# Fitting a nanobody to a bacterial SCP2 domain-containing protein

How does a binder grip a surface where oily side chains lie among charged ones? This site on a bacterial SCP2 domain-containing protein is mostly helical, with leucine and isoleucine set among aspartates, glutamates and a few basic residues. Burying the hydrocarbon is favorable, but stripping water from the nearby charges carries a cost. All structures and binding effects here are a computer model's predictions, not measurements.

Target sequence: MASITHDLIEIAYKRFVEELPALEKLRLVARLELRGRGDVQVFRVSAPGPEISKGEPEDSRIEISVPRADFNDLADADLEHWHAAFEHGVVRVGGDPGVIRLLGGVIAKHEARTKLKKGR

Starting nanobody sequence: QVQLVESGGGLVQAGGSLRLSCVVSGSISRRYIMGWYRQAPGKQRELVAAIIGRDKIRYVDSVKGRFTISKDNAKKTVYLQMNSLKPEDTADYFCNLTDLRDLDRSVWGQGTQVTVSS

A model of the two together, with the target as the first chain:
Amino acid sequence: MASITHDLIEIAYKRFVEELPALEKLRLVARLELRGRGDVQVFRVSAPGPEISKGEPEDSRIEISVPRADFNDLADADLEHWHAAFEHGVVRVGGDPGVIRLLGGVIAKHEARTKLKKGR
Amino acid sequence: QVQLVESGGGLVQAGGSLRLSCVVSGSISRRYIMGWYRQAPGKQRELVAAIIGRDKIRYVDSVKGRFTISKDNAKKTVYLQMNSLKPEDTADYFCNLTDLRDLDRSVWGQGTQVTVSS
């Protein structure tokens, strides 16, 4: 039985893949940490799929930490909103520096292409 | 501050149809999960259908294929189309908005009774 949080993770994944289809080819495993009031929930989220399970992953290469309330607001949001949340320190990203740089490159390339299409 | 007003309940024979409406009024500055719940006498309130985000819809298994949840954002209205009604669908039906930022916080309507006779 899927929880509401599980559904929101699926929504977020779908929105990311819609904007950045190349991400599924990277076959990444993320540790998603949702910080609540006095508790923390941790999920393993892997591409493709997504495959989602509760608990600490042993094989994650990227770590994403977000307050639960902000994650729920961001789940159905555009990549631009996620990027702004990261820049303001709401979304924290850690893990393998090489993987983080690769993701940054994919996102930057996508944003450049999107601006060209909108400008035309 | 947000208020929910349900309508469309009533008495209907088995195999019949009803359409429930839930009008959302008041200041909507928060994002909500929109849903329908039901409660039969002596039972716990259960989810019937919910819309999560833009287009993710969840149904309880017993209503799949018979019930359809939808919304009209311009009218701030959530609908539940109930087809092929059965006596076991008899319950009070409640509209619910669950705060996305605090899933323990909900706004409930007063409910509308659906009675399905054989």
């Amino acid at each position: 039985m899927a929880s509401i949080t599980h559904d929101l993770i699926e929504i977020a994944y779908k929105r990311f893949v819609e904007e950045l289809p190349a991400l599924e080819k990277l076959r990444l495993v993320a540790r998603l940490e949702l910080r609540g009031r006095g508790d923390v929930q941790v999920f393993r989220v892997s591409a493709p799929g997504p495959e989602i399970s509760k608990g600490e992953p042993e094989d994650s290469r990227i770590e994403i930490s977000v307050p639960r309330a902000d994650f729920n607001d961001l789940a159905d949001a555009d990549l631009e909103h996620w990027h702004a949340a990261f820049e303001h320190g709401v979304v924290r990203v850690g893990g393998d520096p090489g993987v983080i740089r690769l993701l940054g490159g994919v996102i930057a390339k996508h944003e450049a292409r999107t601006k060209l299409k909108k400008g035309r | 501050q947000v208020q929910l007003v349900e309508s469309g309940g009533g008495l209907v024979q088995a195999g019949g149809s009803l359409r429930l409406s839930c009008v959302v009024s008041g200041s909507i500055s928060r994002r909500y999960i929109m849903g329908w719940y039901r409660q039969a006498p002596g039972k716990q309130r259960e989810l019937v259908a919910a819309i999560i985000g833009r287009d993710k819809i969840r149904y309880v298994d017993s209503v799949k294929g018979r019930f359809t949840i939808s919304k009209d954002n311009a009218k701030k209205t959530v609908y539940l189309q109930m087809n092929s009604l059965k006596p076991e669908d008899t319950a009070d039906y409640f509209c619910n908005l669950t705060d996305l930022r605090d899933l323990d916080r909900s706004v409930w309507g007063q409910g509308t009774q659906v009675t399905v006779s054989s």

Numbering runs sequentially along each chain, without an antibody scheme. Each trial makes one swap in the current lead, the best nanobody so far, and is compared with it.

## Trial 1: R54Y

Binder Arg54, in CDR2, forms a salt bridge and backbone hydrogen bonds with target Asp76, while lying against the like-charged Arg15. With R54Y, the predicted association deteriorates. Tyrosine still rests on Asp76 but loses the polar links, which probably outweigh any relief from repulsion.

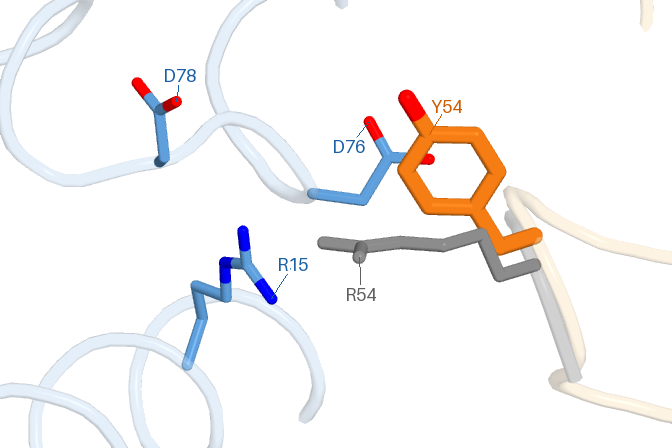
R54Y beside target Arg15, Asp76 and Asp78, with the old side chain gray, the new one orange and target residues blue. Here and below, any dashes link polar atoms that lie close in one sampled model; the text follows the consensus of the predictions, so the two can differ.

## Trial 2: R54E

The same Arg54, between target Arg15 and Asp76, now has its charge reversed. Checked in silico, R54E looks like a major downgrade, and the model finds no reliable placement for the binder. Glutamate might complement Arg15, but it also confronts Asp76, and that repulsion plausibly dominates.

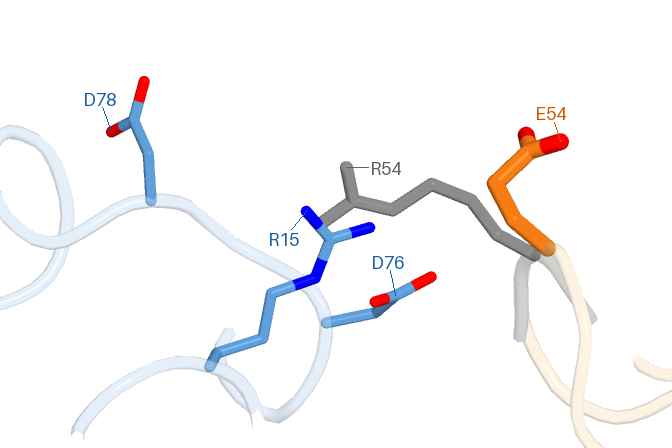
R54E with target Arg15, Asp76 and Asp78.

## Trial 3: I52M

Binder Ile52, in CDR2, nestles against target Asp7, Leu8 and Ile11. The I52M variant is predicted to bind about as well, and the swap is not kept. Methionine touches Ile4 and Asp7, apparently trading one hydrophobic contact area for another.

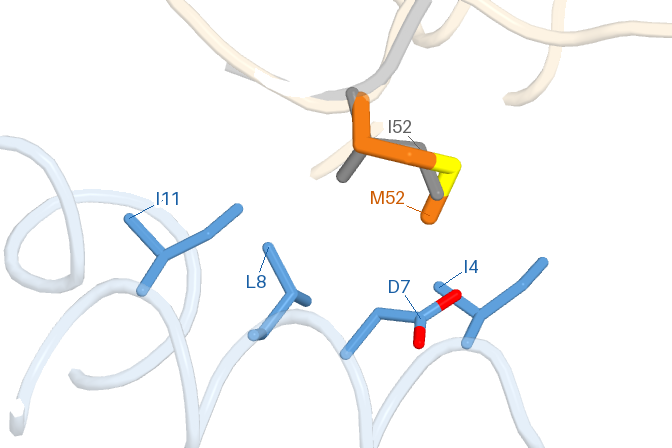
I52M with target Ile4, Asp7, Leu8 and Ile11.

## Trial 4: D55E

Binder Asp55, in CDR2, pairs with target Lys14 and Arg15. With D55E, the modelled association seems to hold, and the current lead stays. The longer glutamate makes no lasting contact, suggesting that these salt bridges contribute little, as is common when water competes for the charges.

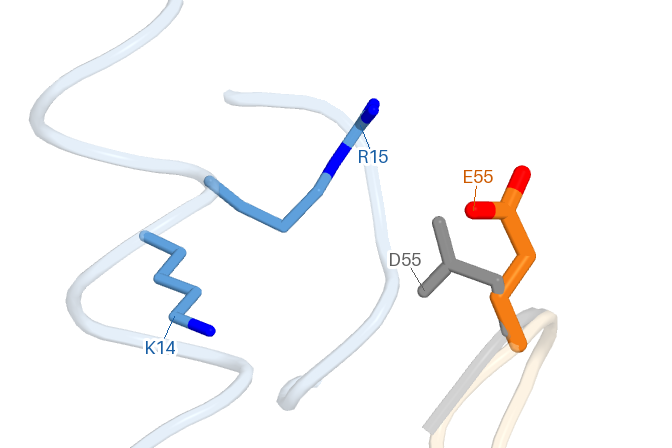
D55E with target Lys14 and Arg15.

## Trial 5: G53P

Binder Gly53, in CDR2, only grazes target Ile11 and Asp76. In silico, G53P looks like an upgrade, and it becomes the current lead.

Proline settles against Leu8 and Asp76, and its neighbors adjust. Binder Ile52 shifts from target Ile11 to Ile4, while Arg54 gives up its backbone hydrogen bonds with Asp76, leans on Ile11 and pairs with Glu18. The ring probably fills space and stiffens the loop, reducing the cost of ordering it on binding.

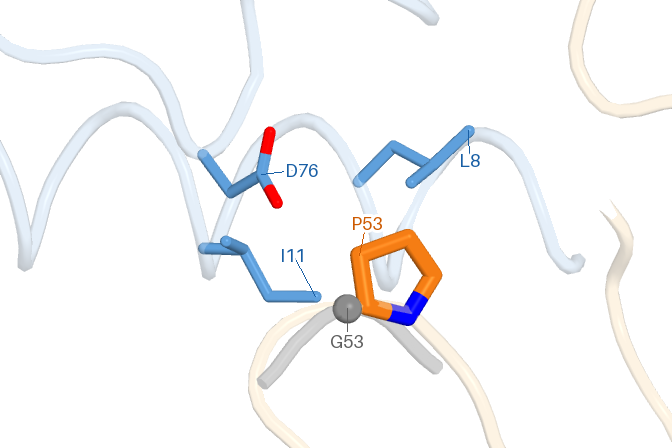
G53P with target Leu8, Ile11 and Asp76.

## Trial 6: R31P

Binder Arg31, in CDR1, hydrogen-bonds to the backbone of target Asp73 and now forms salt bridges with Asp73 and Asp76. The R31P variant is predicted to bind far worse, with no trustworthy arrangement of the complex. Proline offers neither charge nor a hydrogen-bond donor, and it may also distort the loop.

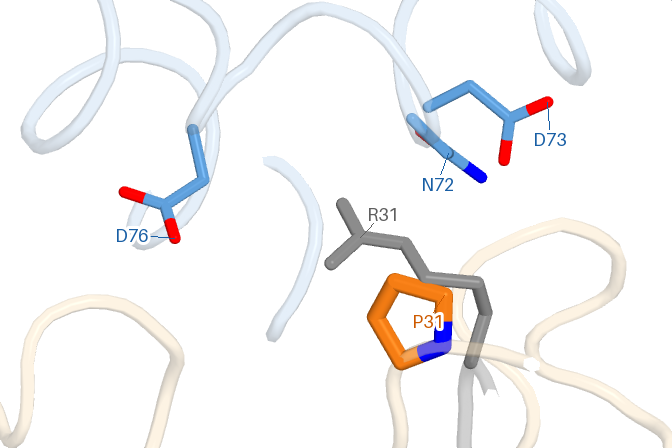
R31P with target Asn72, Asp73 and Asp76.

## Trial 7: L100F

Binder Leu100, in CDR3, fits against target Leu8 and Asn72, and its backbone hydrogen-bonds to Asn72. With L100F, the predicted association deteriorates sharply, leaving the binder's position uncertain. Both side chains are hydrophobic, so shape is the likely problem: a broad, rigid ring may not fit where leucine does.

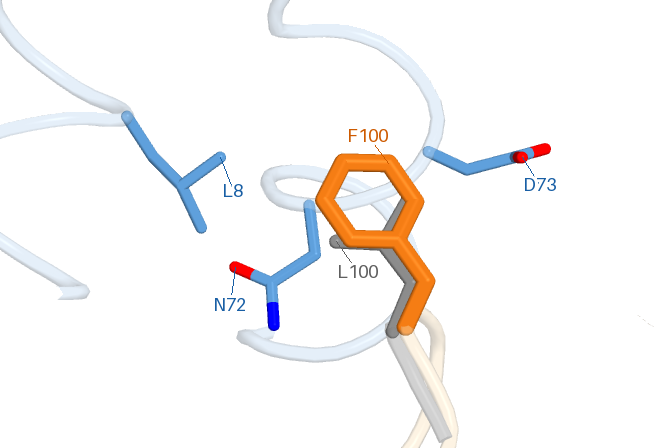
L100F with target Leu8, Asn72 and Asp73.

## Trial 8: R54K

In the current lead, binder Arg54 lies along target Ile11 and Asp76, near Arg15, and pairs with Glu18. The computed verdict on R54K is a downgrade. Lysine retains only the contact with Asp76, and binder Ile52 loses target Ile4. Taken with tyrosine and glutamate, this suggests that the position needs arginine's reach and broad guanidinium group as well as its charge.

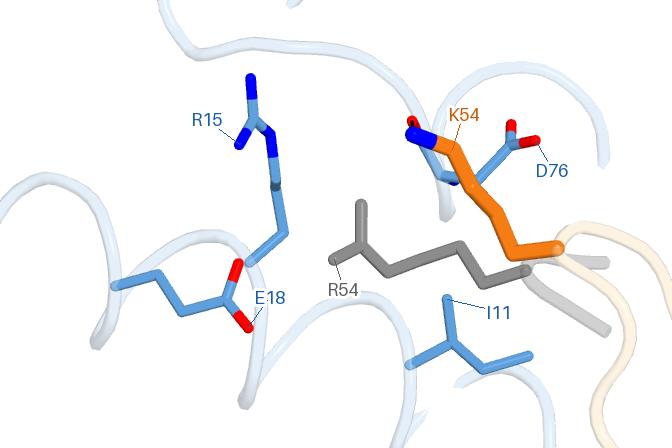
R54K with target Ile11, Arg15, Glu18 and Asp76.

## Trial 9: R101N

Binder Arg101, in CDR3, lies over target Ala69 and Asp73, hydrogen-bonds to the Ala69 backbone and forms salt bridges with Asp70 and Asp73. For R101N, predicted binding is far worse, and no dependable binding mode emerges. Asparagine can donate hydrogen bonds but is probably too short, and lacks the charge, to serve this acidic patch.

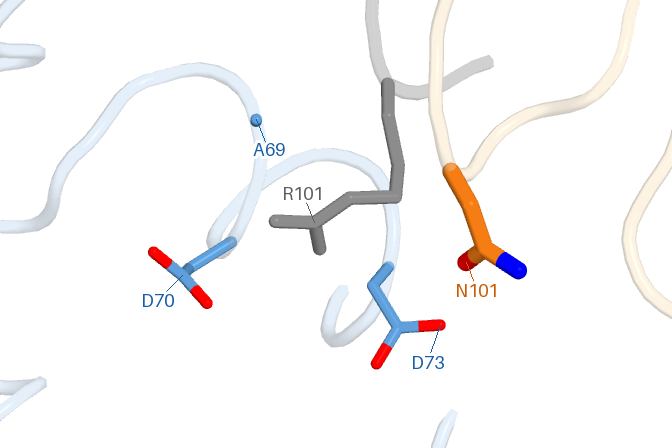
R101N with target Ala69, Asp70 and Asp73.

## Trial 10: L103I

Binder Leu103, in CDR3, rests on target Ile4. With L103I, the modelled association deteriorates severely, and the binder cannot be placed with confidence. That contact hardly explains so large an effect from an isomer. Branching nearer the backbone might disturb the fit or the loop's shape.

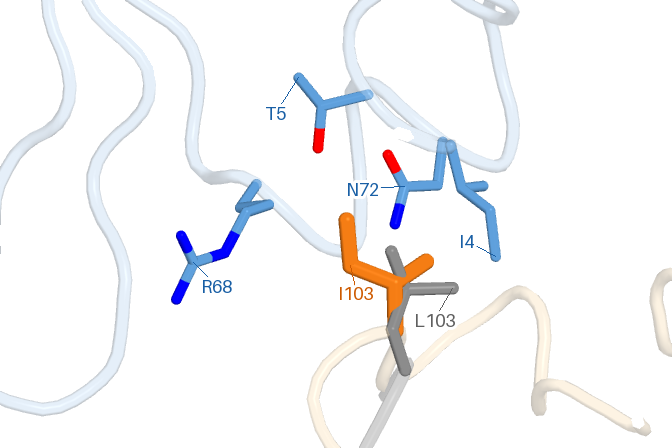
L103I with target Ile4, Thr5, Arg68 and Asn72.

## Trial 11: R58K

Binder Arg58, in CDR2, touches target Ala2, hydrogen-bonds to its backbone and pairs with Asp7. Checked in silico, R58K looks like an upgrade, and it joins G53P in the current lead.

Lysine keeps the Asp7 salt bridge but not the Ala2 contacts, while binder Ile52 moves from target Ile4 back to Ile11. The contacts do not clearly explain the gain, though a slimmer cation may sit more easily beside the target's N-terminus.

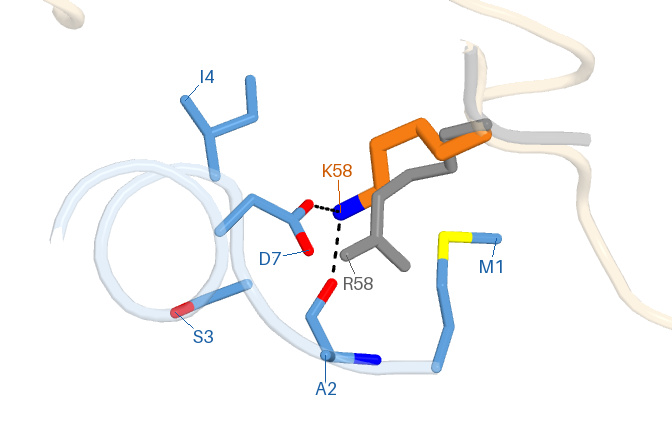
R58K with target Met1, Ala2, Ser3, Ile4 and Asp7.

## Trial 12: R101P

Binder Arg101 still covers target Ala69 and pairs with Asp70 and Asp73. The R101P variant is expected to bind much worse, and the model settles on no convincing complex. Like asparagine, proline removes both length and charge, so backbone strain need not be the main cause.

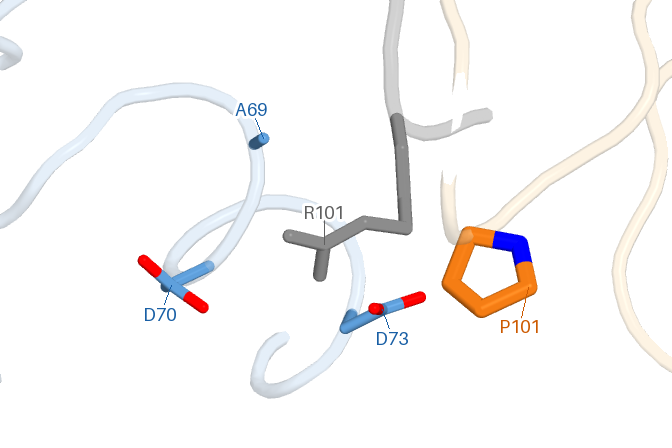
R101P laid onto the earlier design's pose, with target Ala69, Asp70 and Asp73.

## Trial 13: I57L

Binder Ile57, in CDR2, has no persistent contact with the target. With I57L, the predicted association improves, and the swap is carried forward. Leucine makes no steady contact either, and binder Lys56 loses a salt bridge to target Asp7. The contacts leave this gain unexplained; an indirect effect on loop shape is possible.

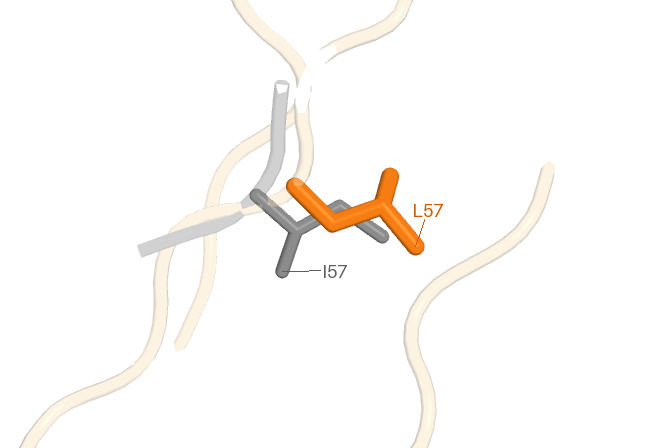
I57L, with no target residue close enough to be drawn.

## Trial 14: Y59H

Binder Tyr59, in CDR2, only brushes target Met1. In silico, Y59H looks like a wash, so the current lead is unchanged. Histidine brushes Met1 just as lightly, and the position is probably too peripheral for the choice between these rings to matter.

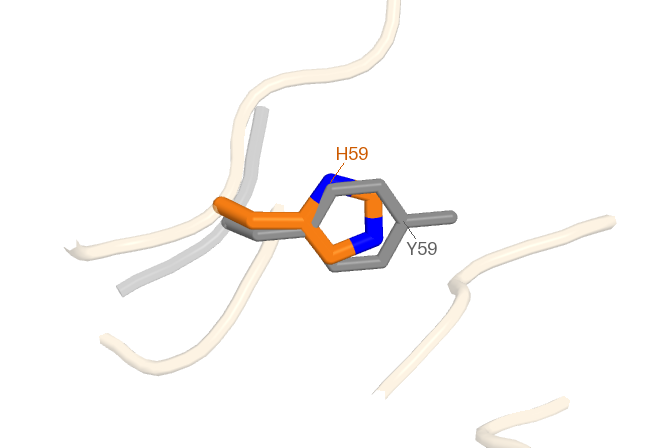
Y59H, with no target residue close enough to be drawn.

## Trial 15: R101T

Binder Arg101 continues to link the backbone of target Ala69 with the carboxylates of Asp70 and Asp73. For R101T, computed binding is far worse, with no credible docking. Threonine's hydroxyl sits close to the backbone and presumably cannot stand in for a long, charged side chain.

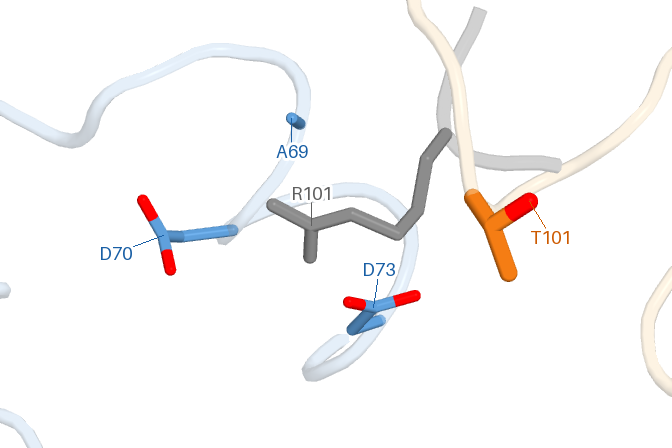
R101T with target Ala69, Asp70 and Asp73.

## Trial 16: P53G

Binder Pro53 sits against target Leu8 and Asp76, and this swap restores the original glycine. With P53G, the predicted association deteriorates, so proline stays.

Glycine merely skims Asp76. Binder Arg54 regains a backbone hydrogen bond to Asp76 but loses Ile11 and Glu18, and binder Arg31 loses its Asp76 salt bridge. Added contacts from binder Ile52 to target Leu8 and binder Lys56 to target Asp7 apparently do not compensate. This supports the idea that proline organizes its neighbors.

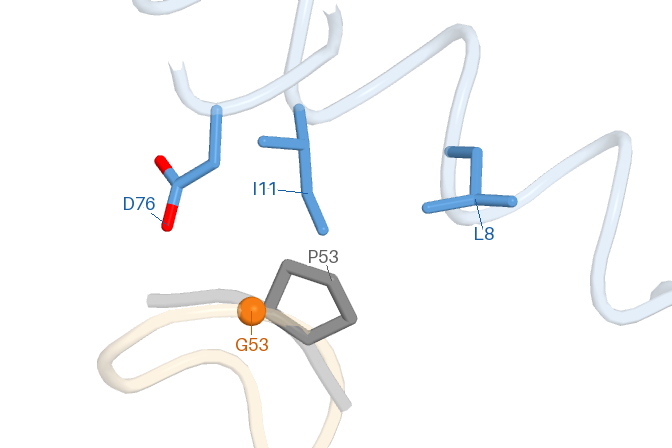
P53G with target Leu8, Ile11 and Asp76.

## Trial 17: R101S

Serine now replaces binder Arg101, the partner of target Ala69, Asp70 and Asp73. Checked computationally, R101S looks like a steep downgrade, and the binder's orientation is unresolved. Serine is small and unbranched, so crowding is an unlikely cause. What it shares with asparagine, proline and threonine is the loss of reach and positive charge.

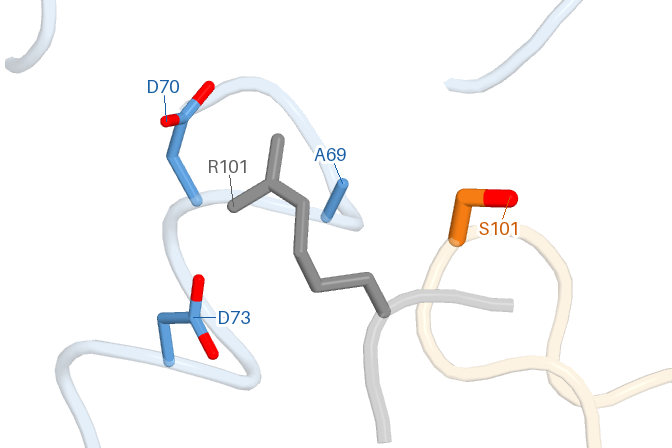
R101S with target Ala69, Asp70 and Asp73.

## Trial 18: I52H

Binder Ile52 now lies against target Asp7 and Ile11. The I52H variant is predicted to bind far worse.

Histidine touches Ile4 and Asp7 and hydrogen-bonds to Asp7, while binder Pro53 picks up target Ile11. However, binder Lys58 and Val60 lose their contacts with target Met1, and Lys58 loses a hydrogen bond to the Ala2 backbone. Methionine touched the same residues as histidine without penalty, so the rigid, polar ring is the likely trouble. A new hydrogen bond need not repay a poorer fit.

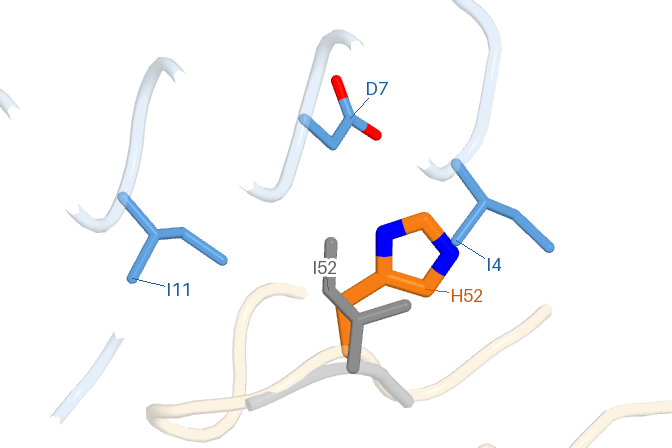
I52H with target Ile4, Asp7 and Ile11.

## The resulting design

The best design overall carries G53P/I57L/R58K, all in CDR2. It is predicted to bind far better than the starting nanobody, with a confidently modelled interface.

Final sequence: QVQLVESGGGLVQAGGSLRLSCVVSGSISRRYIMGWYRQAPGKQRELVAAIIPRDKLKYVDSVKGRFTISKDNAKKTVYLQMNSLKPEDTADYFCNLTDLRDLDRSVWGQGTQVTVSS

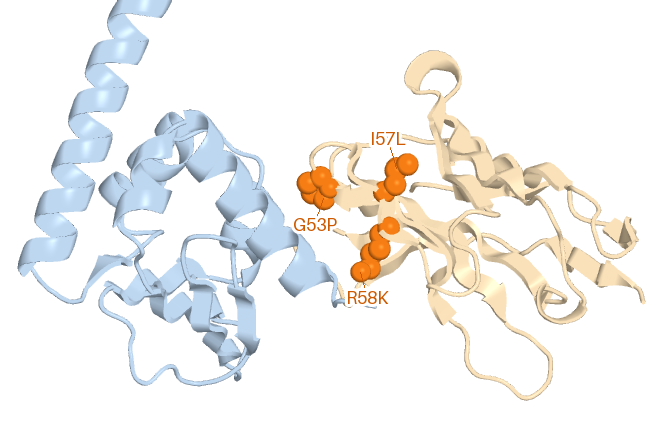
The whole final complex, with the target pale blue, the binder pale orange and side chains that differ from the start as orange spheres.

## What this target wants from a binder

The predictions favor long cations facing the target's acidic residues. Binder Arg101 serves Asp70 and Asp73, Arg31 engages Asp73 and Asp76, and Arg54 spans Asp76 and Glu18. Opposite target Asp7, lysine is preferred to arginine at binder position 58, and in the final model it also reaches Met1, Ala2 and Ile4.

Over target Ile4, Leu8 and Ile11, the predictions favor closely fitted aliphatic side chains: leucine at binder positions 100 and 103, isoleucine or methionine at 52, and proline at 53. Leucine is also favored at 57, for reasons the contacts do not reveal, while 55 and 59 tolerate the conservative swaps tried.

The changes to avoid, according to the model, are short neutral residues at binder position 101, proline at 31, glycine at 53, and tyrosine, lysine or especially glutamate at 54. Histidine at 52, phenylalanine at 100 and even isoleucine at 103 are strongly disfavored, suggesting that the hydrophobic part of this site is particular about shape.